The target was a CENP-V/GFA domain-containing protein from Hyphomicrobiales, or possibly one domain of it. Its binding site combined a short helical stretch, neighboring strands and a loop, and the binder was a nanobody. All structures and binding outcomes described here were computed, and none was measured.

Target sequence: MSQVMSAAPITGGCLCGRIHYTIDRPPRIVCHCHCRLCQLASGALFLTWATFDASAFSLTAGTPAIHESSATGRRHFCADCGTPLMMTTTDDPLKIDVTLASLDEPDRFTAQHNIWVGSRRVASKGFDTTLPSHLDEPTG

Starting nanobody: QLQLVESGGGLVQAGGSLRLSCTASGSTHSMGWFRQGPGKEREFVAYINRDGSGTYYADSVKGRFTISRDNAKNTLYLQMNSLKSEDTAVYYCAASTNETLINVVWGKGTRVTVSS

Predicted starting complex, target first:
Amino acid sequence: MSQVMSAAPITGGCLCGRIHYTIDRPPRIVCHCHCRLCQLASGALFLTWATFDASAFSLTAGTPAIHESSATGRRHFCADCGTPLMMTTTDDPLKIDVTLASLDEPDRFTAQHNIWVGSRRVASKGFDTTLPSHLDEPTG
Amino acid sequence: QLQLVESGGGLVQAGGSLRLSCTASGSTHSMGWFRQGPGKEREFVAYINRDGSGTYYADSVKGRFTISRDNAKNTLYLQMNSLKSEDTAVYYCAASTNETLINVVWGKGTRVTVSS
Repeated sequence: MSQVMSAAPITGGCLCGRIHYTIDRPPRIVCHCHCRLCQLASGALFLTWATFDASAFSLTAGTPAIHESSATGRRHFCADCGTPLMMTTTDDPLKIDVTLASLDEPDRFTAQHNIWVGSRRVASKGFDTTLPSHLDEPTG
Repeated sequence: QLQLVESGGGLVQAGGSLRLSCTASGSTHSMGWFRQGPGKEREFVAYINRDGSGTYYADSVKGRFTISRDNAKNTLYLQMNSLKSEDTAVYYCAASTNETLINVVWGKGTRVTVSS
């Protein structure tokens, strides 16, 4: 076999193993989101998202439940074990945000930004402080 | 299961026009066109939502290409004007059951060759 193989696929899933996905391209960006919705949806003080081209993402097992968290926001999670997996938005249908911690190899990627820092919890204030911090989500 | 069949590809001179079609075997939600040029990765070209009210284009095709759909015929179109040699590619139809273009079903592709 003389062909050069593409980079290894990115895979992940939920705690109970019922939901699995693959992603065939690297993320556009990785951010720590400090907004209240991410805090409440995860039960964590912030949530780290890897953002991908939507067309790169495929479910390989199971189907997440979907919560309509705002007029445009859709939070996908495992109804059996609670793992938050992805977020999609109706006003940007070409991207999908995937929770970094749900990847099988979450250390492959590191965050470049803190976003929505107006709701940052006190306990998170010393984390990744050398990264740019934004009151909202920076545009591309 | 959903099947997508593209048509309308061919050889065209630079500056010319082609119209691609993609017929789906059943109802779809979001749809799009992607292309893969020689030695390149597949790249996004255009997106359209279910009712046709929302469209997005790659910067390289804005103003030259127009995506549209006819839901009564389960058919997606791509009108390509002012074609350039860099538009030479296999063009793929994509469809999803979600308004976000995830879990896509791909067509077999139709070749477009733009000669100078």

Residues are numbered sequentially along each chain, not by an antibody scheme. The nanobody's third hypervariable loop, CDR3, made backbone-to-backbone hydrogen bonds with target Ser55, Phe57 and Pro93. Alongside it, binder Phe34 rested on target Ser55, while binder Phe44, Tyr47 and Tyr56 gathered around the target loop bearing Pro93 and Leu94. Each mutant was made from, and compared with, the best design so far, called the incumbent.

The first mutant carried Y47H, just before CDR2, where the tyrosine lay against target Pro93 and Leu94. It was a far poorer predicted binder, with no reliable placement on the target. The smaller, more polar histidine probably covered these nonpolar residues less well.

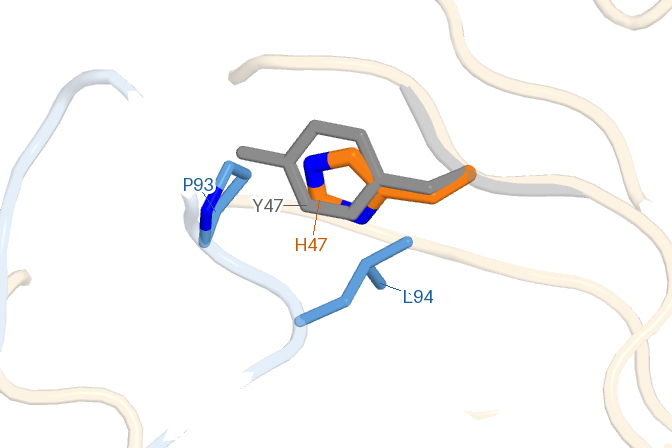
Y47H laid onto the earlier pose, with the old side chain gray, the new one orange, and target Pro93 and Leu94 blue. Here and below, any dashes link polar atoms that lie close in one sampled model; the text follows the consensus of the predictions, so the two can differ.

N103A altered a CDR3 asparagine that paired backbones with target Phe57, touched Leu59 and hydrogen-bonded to that leucine's backbone. The calculation strongly disfavored it and left the binding mode uncertain. Alanine lacks a side-chain amide, so losing the bond to Leu59 was a plausible cause.

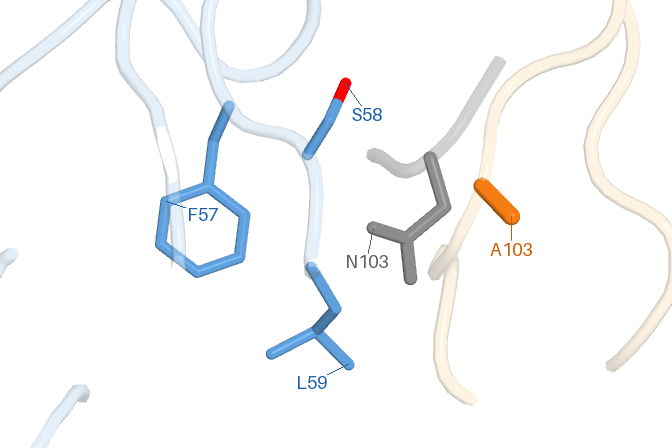
N103A laid onto the earlier pose beside target Phe57, Ser58 and Leu59.

E99K reversed the charge of a CDR3 residue that only grazed target Thr90 and Pro93. It was computed to be highly unfavorable, and no convincing complex emerged. Such light contacts explained little, although lysine may have been repelled by nearby target Arg74.

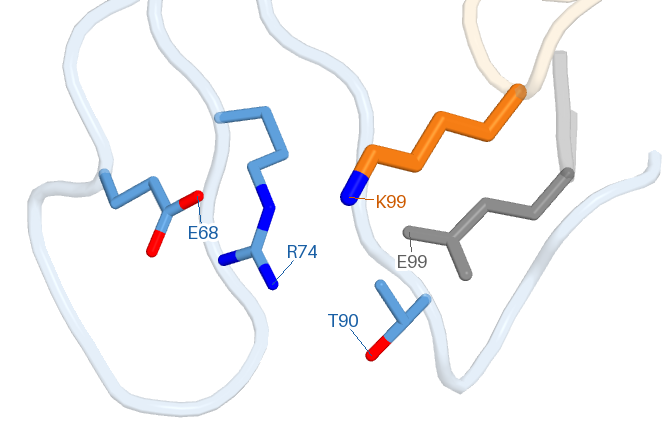
E99K laid onto the earlier pose near target Glu68, Arg74 and Thr90.

I102L and V104R came together in CDR3, where Ile102 nestled against target Ala54, Phe57 and Ile96, and Val104 brushed Ser55. The mutant was a much poorer predicted binder and could not be placed with confidence. Altered branching in a nonpolar patch or the bulky new charge could have been responsible.

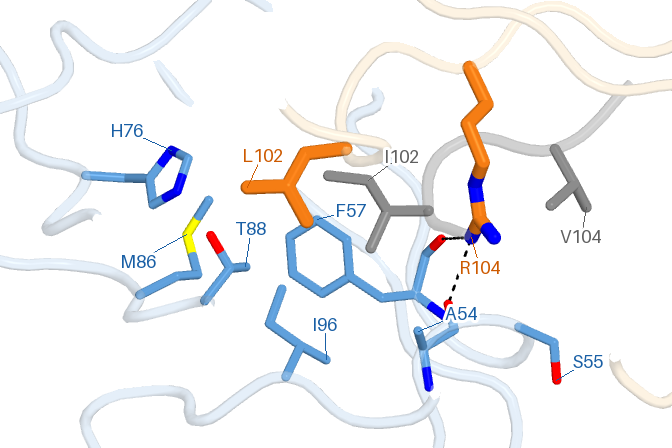
I102L and V104R with surrounding target residues, including Ala54, Ser55, Phe57 and Ile96.

L101V shortened the CDR3 residue whose backbone bonded to those of target Ser55 and Pro93. It was heavily disfavored, and its contacts were unresolved. Valine branches close to the main chain and may have distorted the geometry those bonds needed.

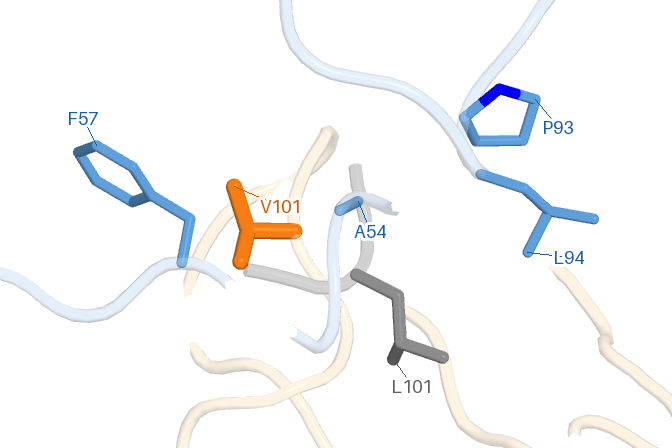
L101V laid onto the earlier pose among target Ala54, Phe57, Pro93 and Leu94.

N103I put a branched hydrocarbon in place of the asparagine bonded to target Phe57 and Leu59. The result was a far poorer predicted binder without a dependable pose. Any added nonpolar contact apparently could not replace the amide.

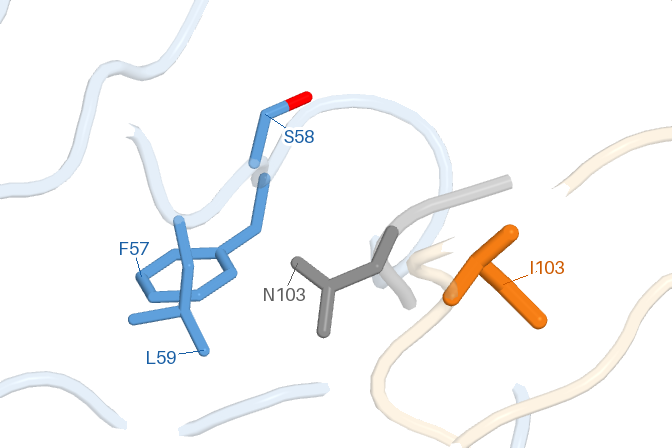
N103I beside target Phe57, Ser58 and Leu59.

N103S offered the same target strand a small hydroxyl group instead. This too was computed to be very unfavorable, with no settled interface. Polarity alone seemed insufficient, perhaps because serine has a shorter reach than asparagine.

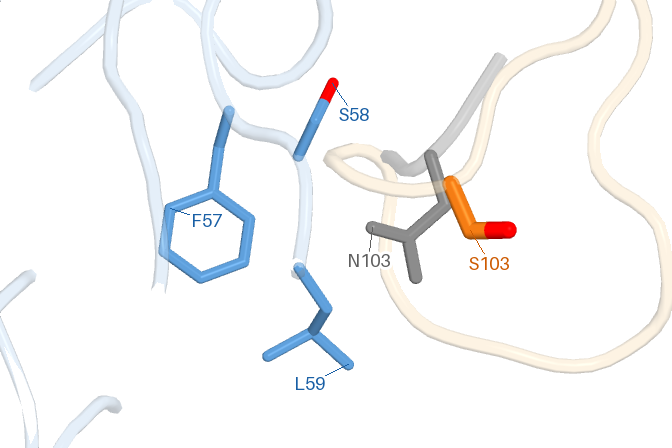
N103S laid onto the earlier pose along target Phe57, Ser58 and Leu59.

I102W and N103Y introduced aromatic rings where the isoleucine met target Ala54, Phe57 and Ile96 and the asparagine held Phe57 and Leu59. The calculation strongly disfavored the pair and yielded no trustworthy complex. Crowding and loss of the amide were both plausible, but could not be separated.

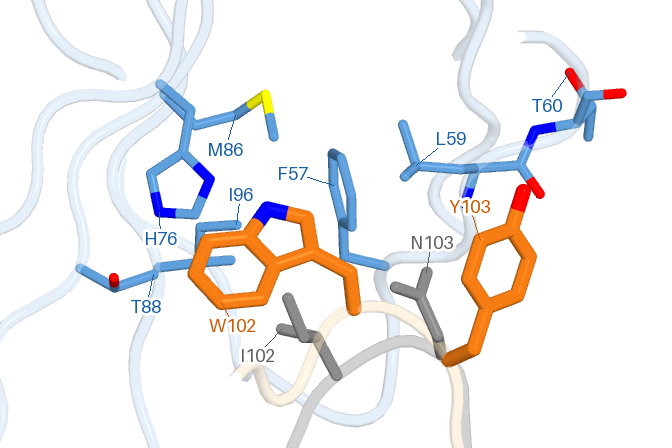
I102W and N103Y laid onto the earlier pose, with target residues including Phe57, Leu59 and Ile96.

Y47F removed only the hydroxyl from the ring resting on target Pro93 and Leu94. It gave a much poorer predicted binder of uncertain orientation. The contacts did not explain this, since no hydrogen bond to the target had been assigned to that hydroxyl.

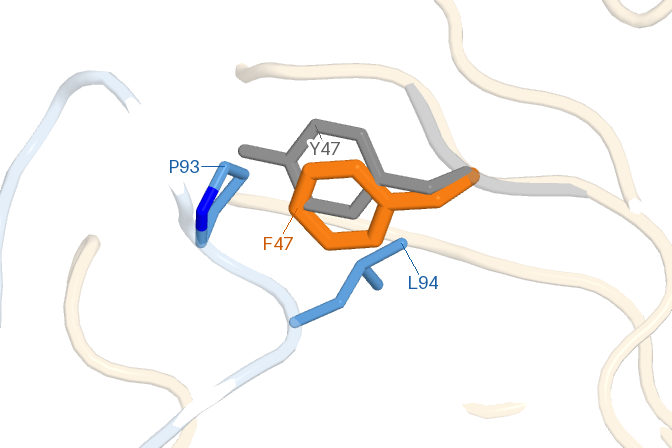
Y47F laid onto the earlier pose against target Pro93 and Leu94.

Y56W enlarged a residue at the end of CDR2 that touched target Pro93 and Leu94 and hydrogen-bonded to the backbone of Asp91. It was computed to be highly unfavorable, with no credible docking. The broader indole may have fitted poorly against the loop.

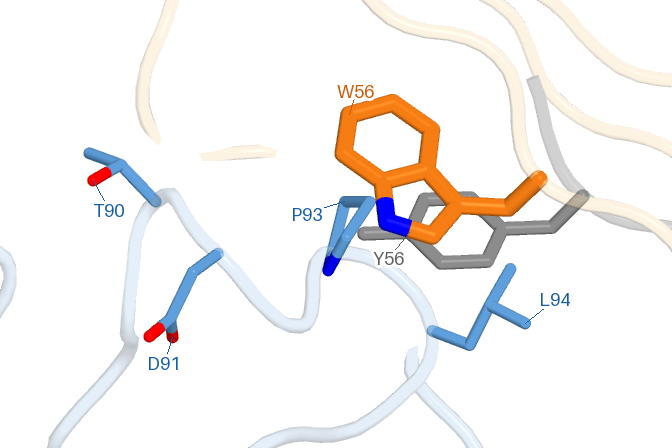
Y56W beside target Thr90, Asp91, Pro93 and Leu94.

L101N placed a polar side chain on the backbone bridging target Ser55 and Pro93. It was sharply disfavored and left the complex ill defined. Taken with the valine mutant, this suggested that leucine's shape and nonpolar surface helped position the main chain.

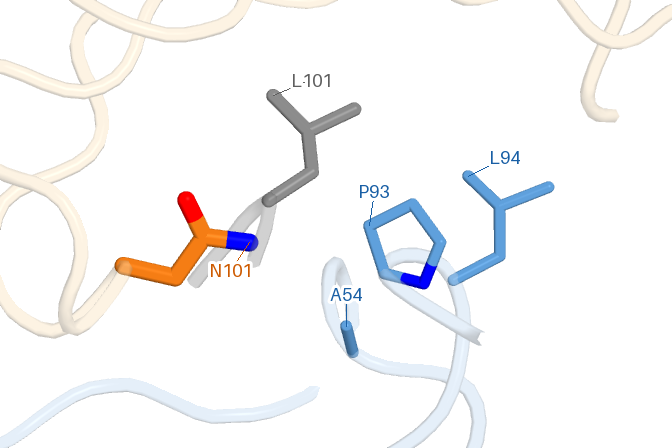
L101N laid onto the earlier pose near target Ala54, Pro93 and Leu94.

E99D shortened the acid that skimmed target Thr90 and Pro93, while L101Y put a ring on the residue bonded to Ser55 and Pro93. This mutant was a far poorer predicted binder, lacking a reliable pose. Either reduced reach or added bulk might have unsettled CDR3.

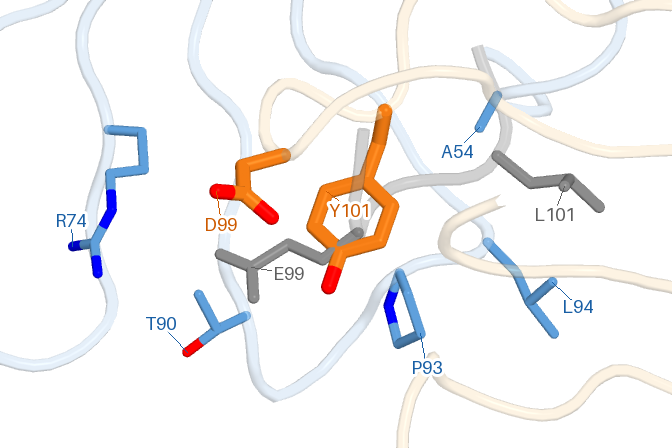
E99D and L101Y laid onto the earlier pose near target Ala54, Arg74, Thr90, Pro93 and Leu94.

G54T gave a side chain to a CDR2 glycine that had no persistent contact with the target. The mutant was a better predicted binder and replaced the starting design as the incumbent. Threonine made no lasting contact either, so any benefit was presumably indirect, perhaps a stiffening of the loop.

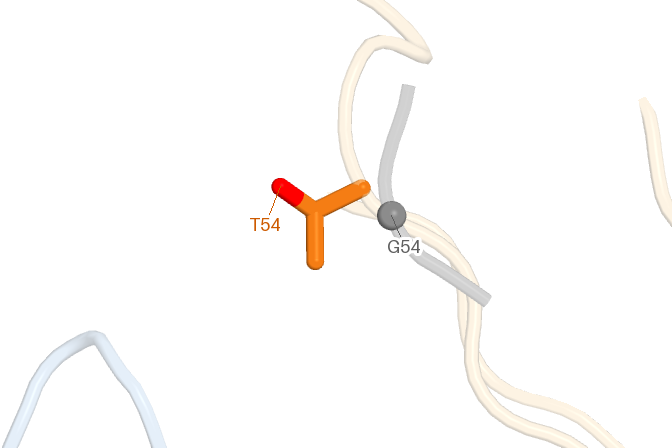
G54T in the binder, with no target residue close enough to be drawn.

On that background, N49S changed a CDR2 residue without stable target contacts, and N103S replaced the asparagine bonded to target Phe57 and Leu59. The pair was strongly disfavored, with no clear binding mode. N103S had already been damaging alone and may have sufficed here, leaving the effect of N49S unknown.

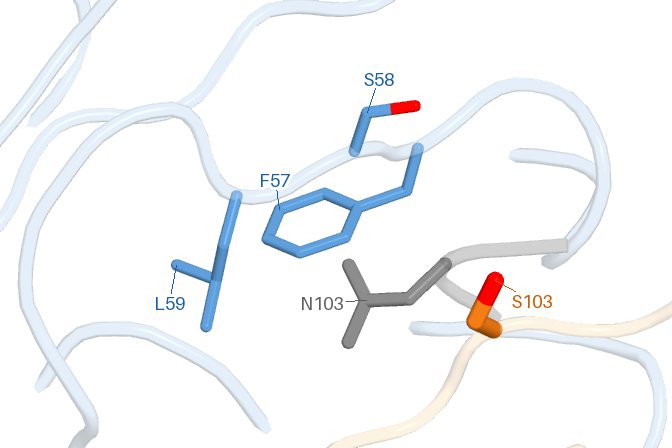
The N103S change beside target Phe57, Ser58 and Leu59.

N98A trimmed a CDR3 asparagine that did not consistently touch the target. It was computed to be favorable and joined G54T in the incumbent. Alanine gained no regular contact, and binder Ile102 lost its packing against target Ile96. The contacts thus left the gain unexplained, though the loop may have settled differently.

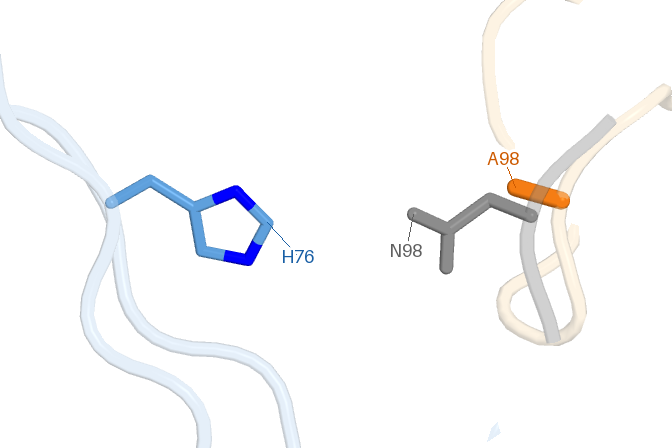
N98A with target His76.

N103T brought a branched alcohol to the position still hydrogen-bonded to target Phe57 and Leu59. It was a much poorer predicted binder than the new incumbent and had no secure placement. Like serine, threonine probably could not reproduce the amide's bonding geometry.

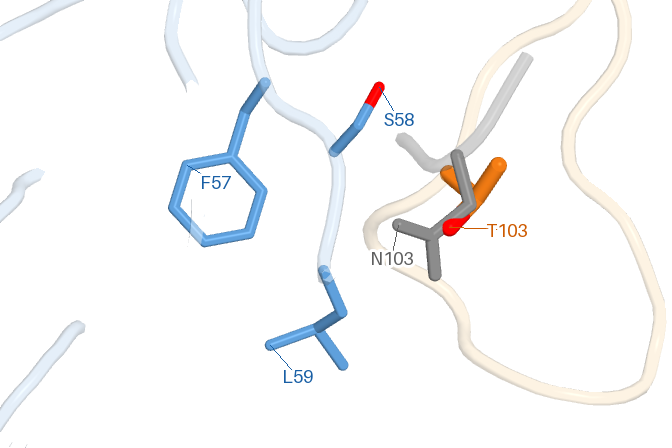
N103T alongside target Phe57, Ser58 and Leu59.

D51S removed a CDR2 charge with no sustained target contact, and Y56L replaced the tyrosine that covered target Pro93 and Leu94 and bonded to Asp91. The calculation favored this mutant, and both changes were carried forward. Leu56 kept the packing on Pro93 and Leu94 without the hydrogen bond, which was therefore dispensable in this setting. A compact hydrocarbon may have suited that surface, but neither change could be credited alone.

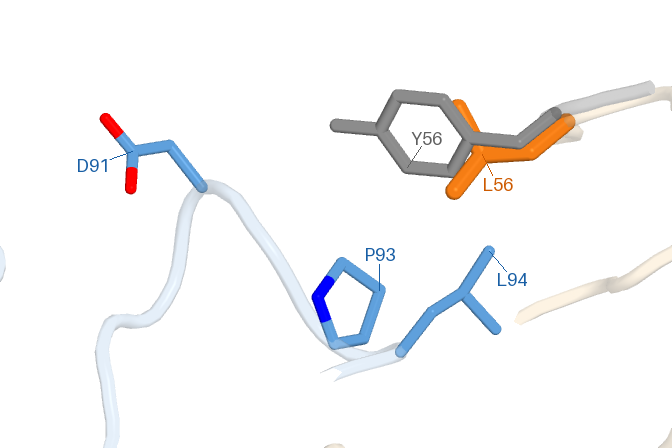
Y56L against target Asp91, Pro93 and Leu94.

T100H enlarged a CDR3 threonine seated against target Thr88 and Pro93. It was computed to be highly unfavorable, and the incumbent stood. Histidine retained both contacts, touched target Thr89 and hydrogen-bonded to its backbone. These additions did not explain the loss, which may have reflected strain or the cost of burying a polar ring.

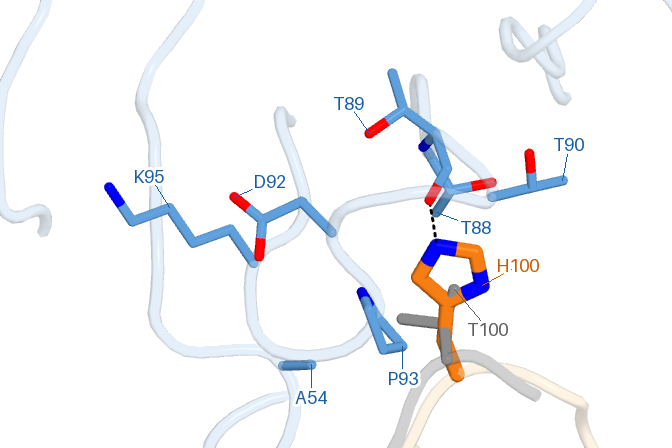
T100H among target residues including Thr88, Thr89 and Pro93.

The best design overall combined D51S, G54T, Y56L and N98A. It was a far better predicted binder than the start, and its interface was modelled with moderate confidence.

Final nanobody: QLQLVESGGGLVQAGGSLRLSCTASGSTHSMGWFRQGPGKEREFVAYINRSGSTTLYADSVKGRFTISRDNAKNTLYLQMNSLKSEDTAVYYCAASTAETLINVVWGKGTRVTVSS

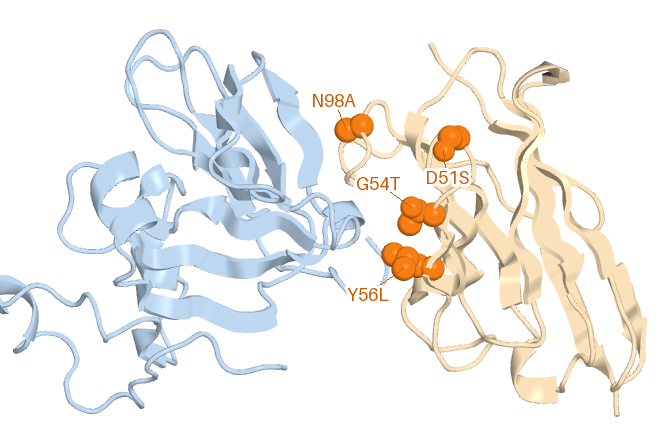
The final complex, with the target pale blue, the binder pale orange and the side chains that differ from the start as orange spheres.

Against this target, the predictions favored a CDR3 that bonded to the target's backbone, with leucine at binder position 101 bridging Ser55 and Pro93 and asparagine at 103 holding Phe57 and Leu59. Beside these sat a small threonine at 100, against target Thr88 and Pro93, and isoleucine at 102, against Ala54 and Phe57, although that isoleucine was never changed alone. Binder Phe34 and Val104 covered target Ser55, while binder Phe44, Tyr47 and Leu56 supplied nonpolar surface to the Pro93 and Leu94 loop.

The calculation argued against replacing binder Tyr47, Leu101 or Asn103, even conservatively, and against lysine at 99, histidine at 100 or tryptophan at 56. It favored keeping that core intact, with small, uncharged side chains at the noncontacting positions 54 and 98, and serine at 51 together with leucine at 56.